User: An aspartate flanked by two phenylalanines on a strand marks this site on an ADF-H domain-containing protein from Oryzinae. The binder is a nanobody, numbered sequentially along its chain.

Target: MTRVDAAATASTKQKPRTEPELCSSSSSSSSVSLSPFRCCAAAADLAPLPLPPSSAMANSSSGVAVHDDCKLKFNELQSKRMHRFITFAMDNKGKEIIVDKIGDRTTSYEDFTSSLPEGDCRFAIYDFDFVTAEDVPKSRIFYILWSPDNAKVRSKMLYASSNEKFKKELNGIQLELQATDASEISLDALKDRVK

Starting nanobody: QVQLQESGGGLVQAGGSLRLSCAASGIIISYNVAAWYRQTPGKQRERIAIITSHGIIAYVDSVKGRFTISRDDAKNTMYLQMNSLIPEDTAVYYCNLIRFRGDGSEEFWGRGTQVTVSS

Co-folded model of the target and the binder:
């Protein structure tokens, strides 16, 4: 049996010291979990930080957008009490929330509930005023997710996934309600929430 | 400027009826919380009926079943129908509105109208 001498290759090529370890995405979220570090070399020396969704999570500009009229009409209701209610719907493409209907202050509660479609979802704002147990008049602005059982599953999912983003666009919401049928949006349901 | 004008007060026999009106200018009654108050001599003004902007109504016990608050949105006027009047209903009756704005509220009052119930 002949032994084969492996010639020692003395040439070790100098590797670039830059490691392509920067494929880790950065962390940013509504919680305090984020990566404050910017140096690439330090990233190689640190344990990988939990990576939040991209900063676009808060700005989800590629997701469902909110038409400017939504905030404009909400501000008219909240600041000046110009409207009784506002309903909002997805546009035909499911990419933007738009104003659907506006009820003036003379509309009845029945007019509001009748404006909600039996077979599709809506977001709604309703200005509810009441008298407390101490006989003090107050008002509360309700945000309502109308998600009837007869709505298409895709519509329910689209409205549900957009709900938190849309609420954040409307500064001044005081109470929230989710409803799947008319009994869940009765005046008694609103009264129970303000107790 | 907001103005509230009560009318319809006067003298009435016990057991009779009277209808008070409150006409508003510079403010829309149906957009706001509206109420009737009354004040008897020597006593503090008391709220006897209230209607919220969405039509929820409440009364104090002493007038329940006898008094009815309502409003006519087309005339921007609130009413108090007072039936089965008793001498204890003798008072000055005031119209009141509360307007909510973003972070606060404003109150508006009429001048009052006298109601006198004789036995």
């Amino acid at each position: 049996m002949t032994r084969v001498d492996a010639a020692a290759t003395a040439s070790t090529k100098q590797k670039p010291r830059t490691e392509p370890e920067l494929c880790s995405s950065s962390s940013s979220s509504s919680s305090v979990s984020l990566s404050p570090f910017r140096c690439c070399a330090a990233a190689a020396d640190l344990a990988p930080l939990p990576l939040p969704p991209s900063s676009a999570m808060a700005n989800s500009s590629s997701g469902v957008a909110v038409h400017d009229d939504c905030k404009l009409k909400f501000n008219e209701l909240q600041s000046k009490r110009m409207h009784r209610f506002i309903t909002f719907a997805m546009d035909n493409k499911g990419k933007e929330i738009i104003v659907d209907k506006i009820g003036d202050r003379t509309t009845s509660y029945e007019d509001f509930t009748s404006s909600l479609p039996e077979g599709d979802c809506r977001f709604a704002i309703y200005d509810f005023d009441f008298v407390t147990a101490e006989d003090v008049p107050k008002s509360r602005i309700f945000y309502i997710l109308w998600s009837p059982d007869n709505a298409k599953v895709r519509s329910k999912m689209l409205y549900a996934s957009s709900n938190e983003k849309f609420k954040k666009e409307l500064n001044g919401i005081q109470l929230e309600l989710q409803a799947t049928d008319a009994s869940e949006i009765s005046l008694d349901a609103l009264k129970d929430r303000v107790k | 400027q907001v103005q509230l004008q009560e009318s319809g007060g006067g003298l009435v026999q016990a057991g009779g009826s009277l209808r008070l009106s409150c006409a508003a200018s510079g403010i829309i009654i149906s957009y706001n919380v509206a109420a009737w108050y009354r004040q008897t001599p020597g006593k503090q003004r008391e709220r006897i009926a209230i209607i919220t902007s969405h039509g929820i109504i409440a009364y104090v016990d002493s007038v329940k079943g006898r008094f009815t608050i309502s409003r006519d949105d087309a005339k921007n006027t609130m009413y108090l129908q007072m039936n089965s009047l008793i001498p204890e209903d003798t008072a000055v009756y005031y119209c009141n509105l509360i307007r909510f704005r973003g972070d606060g509220s404003e109150e508006f009052w009429g001048r009052g109208t006298q109601v006198t119930v004789s036995s």

How do they meet?

Reply: That aspartate is the target's Asp129. The binder's CDR2 lies against it and its neighbors, CDR1 reaches the target's Arg105, and CDR3 covers the target's Pro137 to Ser139. All structures and effects on binding here are predictions from evaluating modelled interfaces, not measurements.

User: Each step alters the parent sequence, meaning the best nanobody so far. What does Tyr31→Pro in CDR1 do?

Reply: The modelled interaction gets much stronger, and the replacement is kept. Tyr31 rested against the target's Arg105 and hydrogen-bonded to it through the backbone. Pro31 lies against Arg105 and Thr106, and its backbone bonds to Arg84 instead. The nanobody shifts, bringing its His54 onto the target's Leu187 and its Phe100 onto Asp129. Removing the bulky tyrosine may permit a better seating.

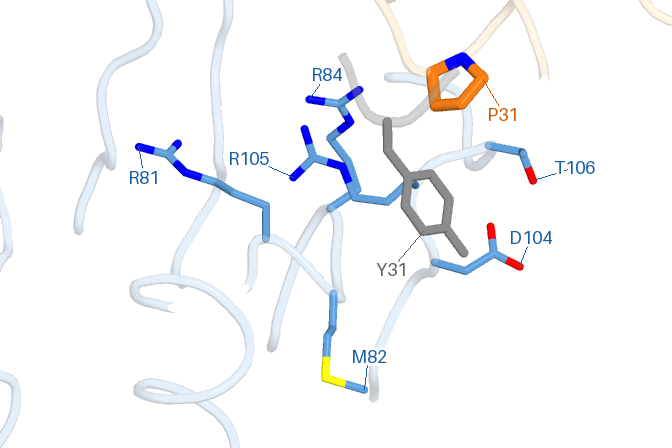
Tyr31→Pro near the target's Arg84, Arg105 and Thr106, with the old side chain gray, the new one orange and target residues blue. Each close-up shows one of several predicted models, with close polar atoms joined by dashes; the text counts only contacts that most of the models share.

User: And Thr52→Tyr in CDR2?

Reply: It is far inferior by the score and is dropped. Thr52 sits against the target's Asp129 and Phe130, while the tyrosine variant has no reliable placement. A large ring probably cannot fit so close to the strand.

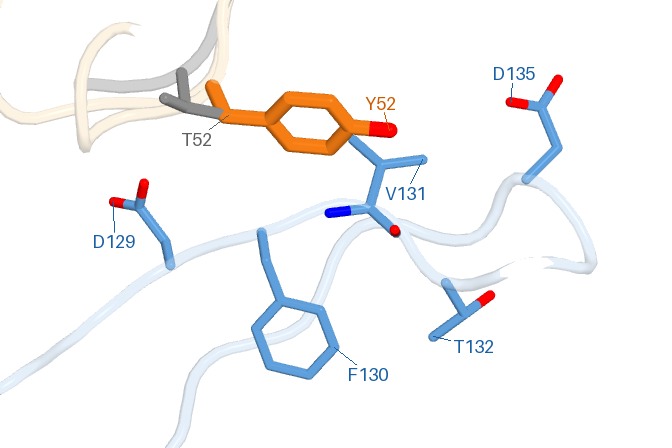
Thr52→Tyr laid onto the earlier pose, beside the target's Asp129, Phe130 and Val131.

User: What about Arg101→Ile in CDR3?

Reply: This is predicted to be beneficial and joins the parent sequence. Arg101 only grazed the target's Arg81, and Ile101 just brushes Ser79, Lys80 and Arg81. Such faint contacts explain little, though removing a positive charge beside a lysine and an arginine may ease repulsion.

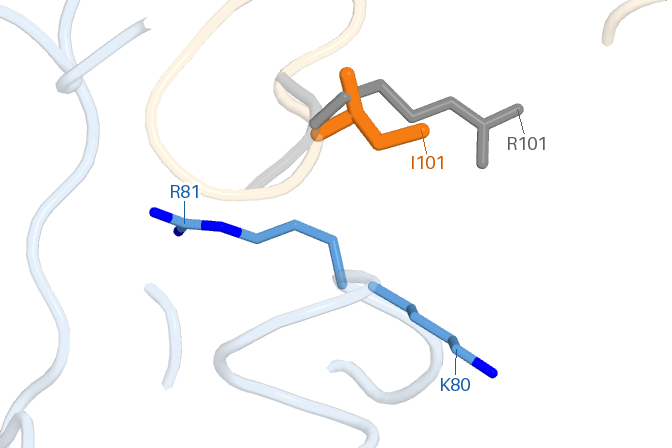
Arg101→Ile near the target's Lys80 and Arg81.

User: How does His54→Tyr in CDR2 fare?

Reply: The variant is much less likely to bind, by the model, so histidine stays. His54 nestles among the target's Arg84, Tyr126, Phe128, Asp129 and Leu187, hydrogen-bonding to Tyr126 and the Asp129 backbone. With tyrosine, the model finds no dependable arrangement. The longer ring may be a poor match for this niche.

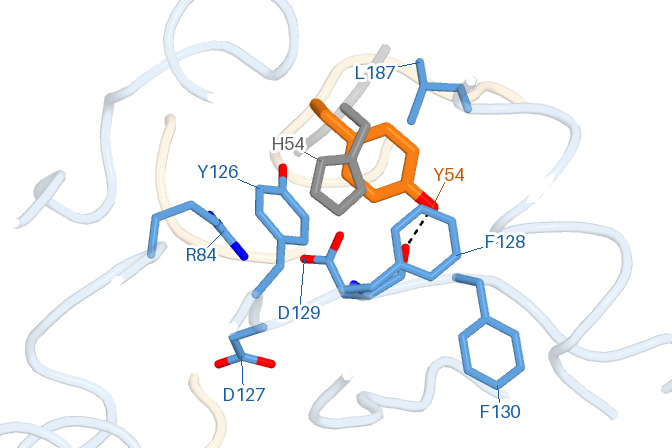
His54→Tyr among the target's Arg84, Tyr126, Phe128, Asp129 and Leu187.

User: Suppose CDR3 takes Phe100→Arg?

Reply: The prediction is strongly deleterious, and Phe100 is retained. Its ring lies across the target's Asp129, Pro137, Lys138 and Ser139, whereas arginine only skims these and Arg81. The binder's Val33 and the Ser53 backbone also lose their contacts with Asp129. A flexible, charged chain seems a poor substitute for a flat, nonpolar face.

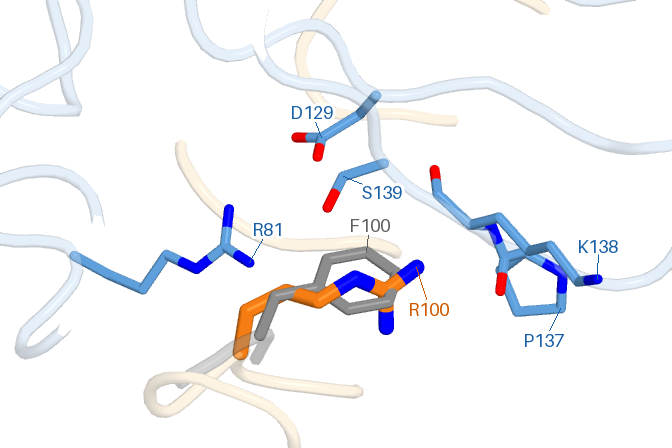
Phe100→Arg by the target's Arg81, Asp129 and Pro137 to Ser139.

User: What does Thr52→Tyr do now that the parent sequence carries Ile101?

Reply: The modelled interaction again gets much weaker, and threonine remains. Here Thr52 leans on the target's Phe130, and tyrosine once more leaves the complex without a trustworthy pose. That fits a local shortage of room.

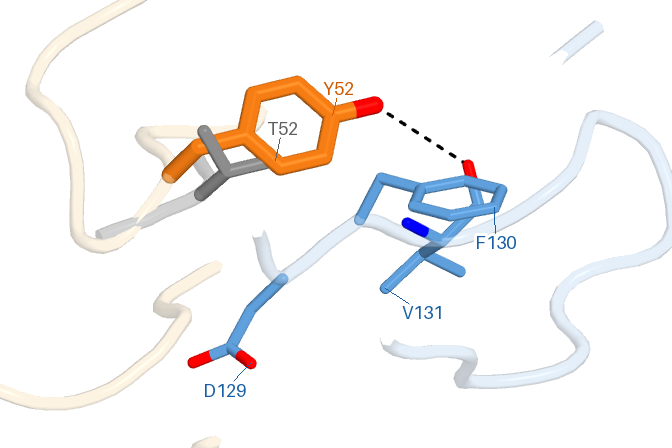
Thr52→Tyr beside the target's Asp129, Phe130 and Val131.

User: And Ala58→Val in CDR2?

Reply: Valine is superior by the score and is carried forward. Ala58 had no lasting contact with the target, but Val58 reaches its Val131. The added methyl groups plausibly extend the hydrophobic contact that the binder's Ile50 already makes there.

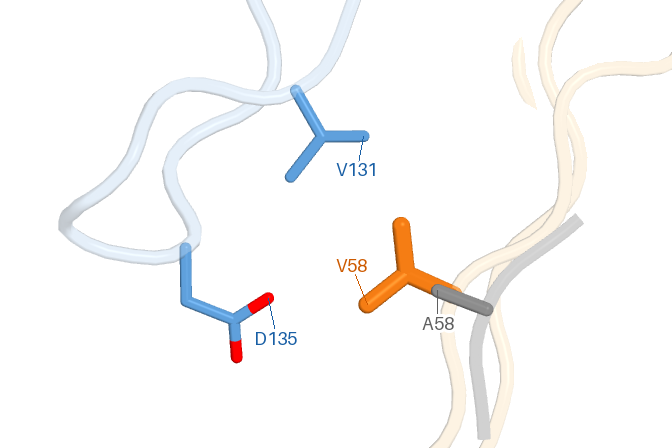
Ala58→Val near the target's Val131 and Asp135.

User: What comes of Gly55→Asp, in the same loop?

Reply: By the model, this nanobody is more likely to bind, and it becomes the parent sequence. Neither glycine nor aspartate touches the target consistently. Elsewhere, the binder's Val33 gains contact with Pro137 and its Ile56 with Phe130, while Phe100 leaves Asp129. The benefit may be indirect, through loop shape, but the contacts do not settle it.

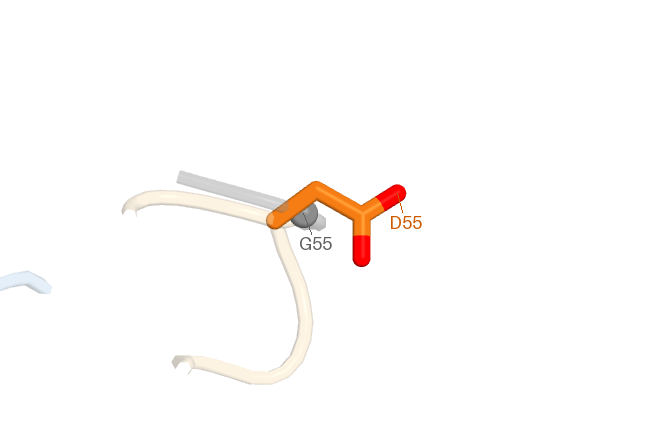
Gly55→Asp, with no target residue close enough to be drawn.

User: How about Gly102→Ile in CDR3?

Reply: It is predicted to be highly deleterious and is set aside. The Gly102 backbone hydrogen-bonds to the target's Arg81 and to the backbone of Ser79. Ile102 merely rests on Ser79, without those bonds, although the binder's Phe100 regains Asp129. Glycine probably allows a close approach or a backbone bend that a branched residue cannot manage.

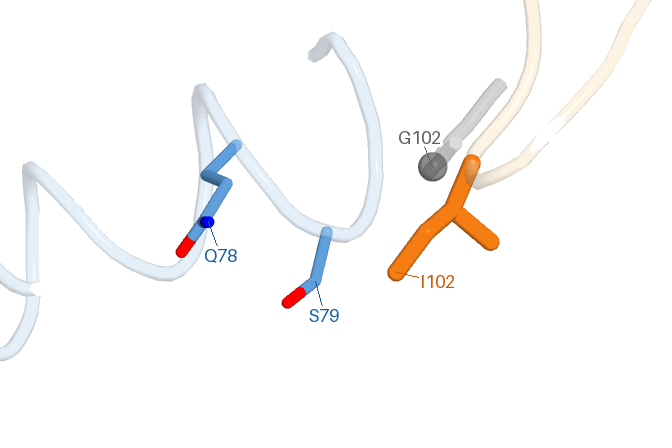
Gly102→Ile next to the target's Gln78 and Ser79.

User: And Asp103→Asn, next door?

Reply: The predicted effect is neutral, so the parent sequence stands. Both side chains make only glancing contact with the target's Gln78, suggesting that charge matters little at this edge.

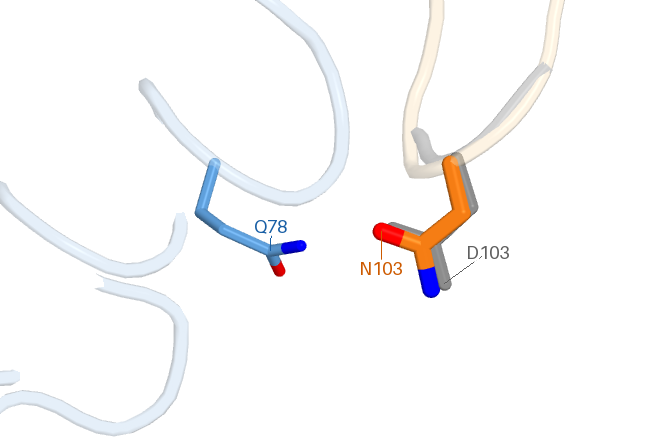
Asp103→Asn near the target's Gln78.

User: What happens with Ile56→Gln in CDR2?

Reply: The two are about level by the score, and isoleucine stays. Ile56 lies against the target's Phe128, Phe130 and Lys191. Gln56 keeps Phe130 and turns to Val131, hydrogen-bonding to its backbone, while the binder's Val33 loses Pro137. The new polar bond may offset the lost packing.

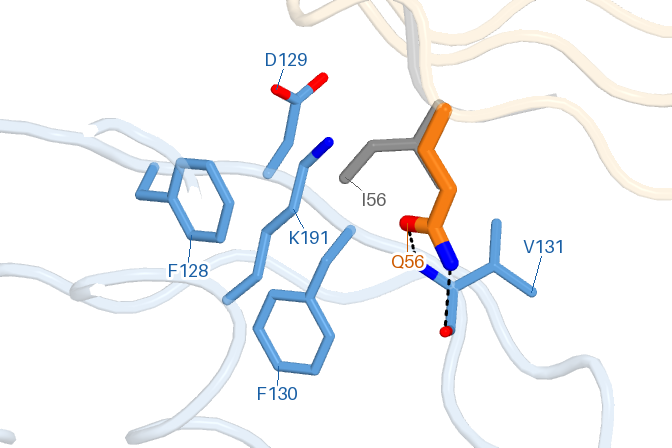
Ile56→Gln beside the target's Phe128 to Val131 and Lys191.

User: What does Phe100→Glu do?

Reply: It makes the modelled interaction far weaker and is discarded. Glu100 forms a salt bridge with the target's Arg81 and a hydrogen bond to Ser139, but gives up the ring's packing on Pro137 to Ser139. The binder's Val33 and Thr52 come away from Asp129, and its Ile98 from Pro137. An exposed charge pair apparently cannot repay those losses.

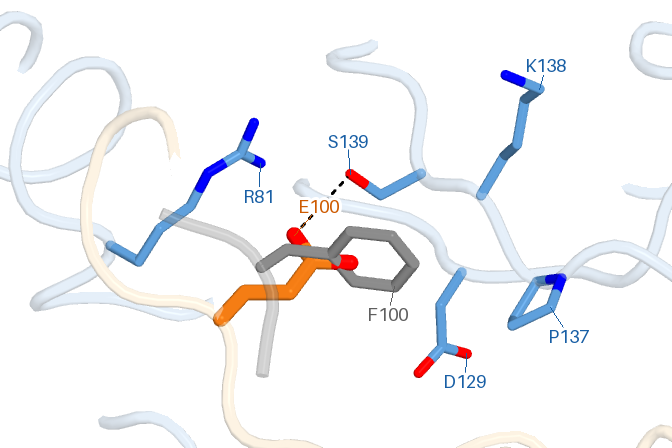
Phe100→Glu by the target's Arg81, Asp129 and Pro137 to Ser139.

User: Back in CDR1, what about Pro31→Gly?

Reply: Modelled binding is essentially unchanged, and proline is retained. Gly31 preserves the backbone hydrogen bond to the target's Arg84 but no longer touches Arg105, and the binder's Val33 loses Pro137. The earlier gain therefore probably owes more to shedding tyrosine and bonding to Arg84 than to proline's rigidity.

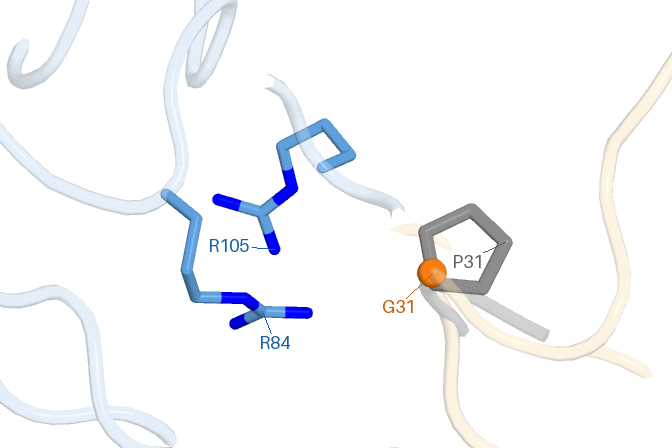
Pro31→Gly near the target's Arg84 and Arg105.

User: And His54→Gln?

Reply: Glutamine is inferior by the score and is not adopted. In this parent sequence, His54 hydrogen-bonds to the target's Tyr126 and Asp129 and packs against Tyr126, Phe128 and Leu187. Gln54 keeps much of that, but bonds to the backbones of Asp127 and Asp129 instead of the Asp129 side chain. The binder's Phe100 gains Asp129, while Ser53 loses its backbone bond there, Val33 loses Pro137 and Ile56 loses Phe130. Histidine may better keep its neighbors aligned.

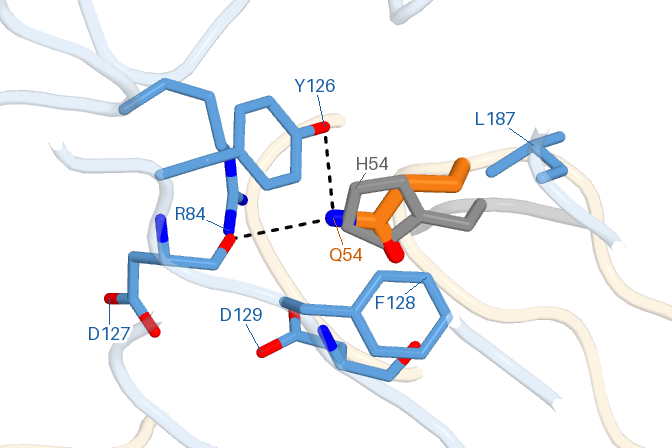
His54→Gln among the target's Arg84, Tyr126 to Asp129 and Leu187.

User: What is the result of Phe100→Gly?

Reply: Binding becomes much less likely, by the model, so phenylalanine stays. Glycine makes no stable contact where the ring covered the target's Pro137 to Ser139. The binder's His54 gains contacts with Asp129 and Ile101 reaches Lys138, but Val33, Thr52 and the Ser53 backbone all lose hold of Asp129. As with arginine and glutamate, the disruption spreads, suggesting that the ring helps seat the other loops.

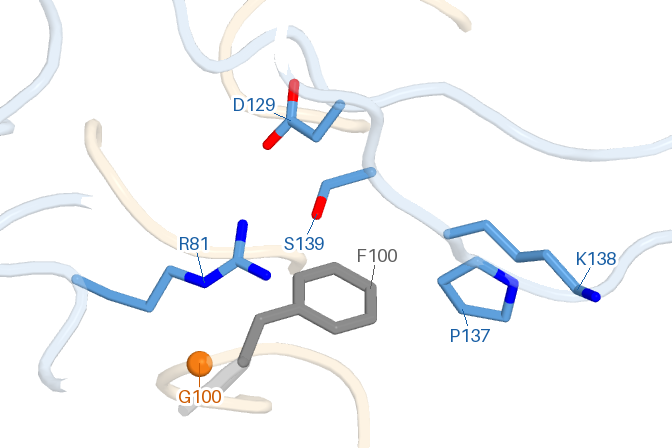
Phe100→Gly by the target's Arg81, Asp129 and Pro137 to Ser139.

User: How does His54→Tyr behave in the present parent sequence?

Reply: It is again predicted to be severely deleterious and is rejected. This time it has a pose: Tyr54 occupies histidine's niche, hydrogen-bonding to the target's Arg84 and Tyr126 and the backbones of Asp127 and Asp129. Yet the bond to the Asp129 side chain goes. Although the binder's Phe100 gains Asp129, Thr52 and the Ser53 backbone lose it, and Ile56 loses Phe130. As with glutamine, new local bonds seem to come at the expense of the loop's fit.

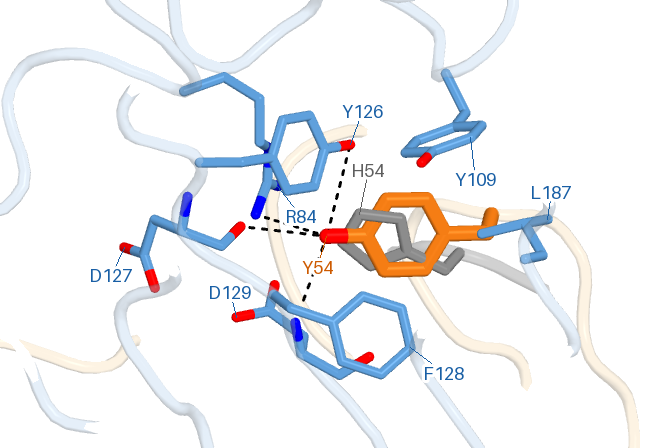
His54→Tyr among the target's Arg84, Tyr109, Tyr126 to Asp129 and Leu187.

User: Which design is best overall, and what does this target want?

Reply: The best combines Tyr31→Pro, Arg101→Ile, Ala58→Val and Gly55→Asp. It is far superior to the start by the score, and its predicted interface is confident.

Final nanobody: QVQLQESGGGLVQAGGSLRLSCAASGIIISPNVAAWYRQTPGKQRERIAIITSHDIIVYVDSVKGRFTISRDDAKNTMYLQMNSLIPEDTAVYYCNLIRFIGDGSEEFWGRGTQVTVSS

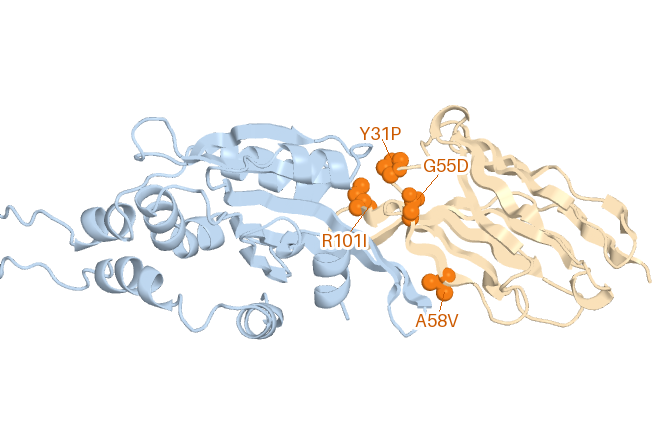
The whole final complex, with the target pale blue, the binder pale orange and side chains that differ from the start as orange spheres.

The predictions favor a close-fitting CDR2 around the target's Asp129, with compact Thr52, hydrogen bonds from Ser53, and His54 bonding to both Tyr126 and Asp129. In CDR3, they favor Phe100's nonpolar ring over the target's Pro137 to Ser139, and Gly102 with its backbone bonded to Ser79 and Arg81.

Around this core, they prefer a small binder residue at 31 whose backbone reaches the target's Arg84, valine at 58 against Val131, isoleucine over arginine at 101, and aspartate over glycine at 55. Position 56 tolerates glutamine, and 103 asparagine. They disfavor tyrosine at 31, 52 or 54, glutamine at 54, a bulky branched residue at 102, and trading the ring at 100 for a charge or a gap.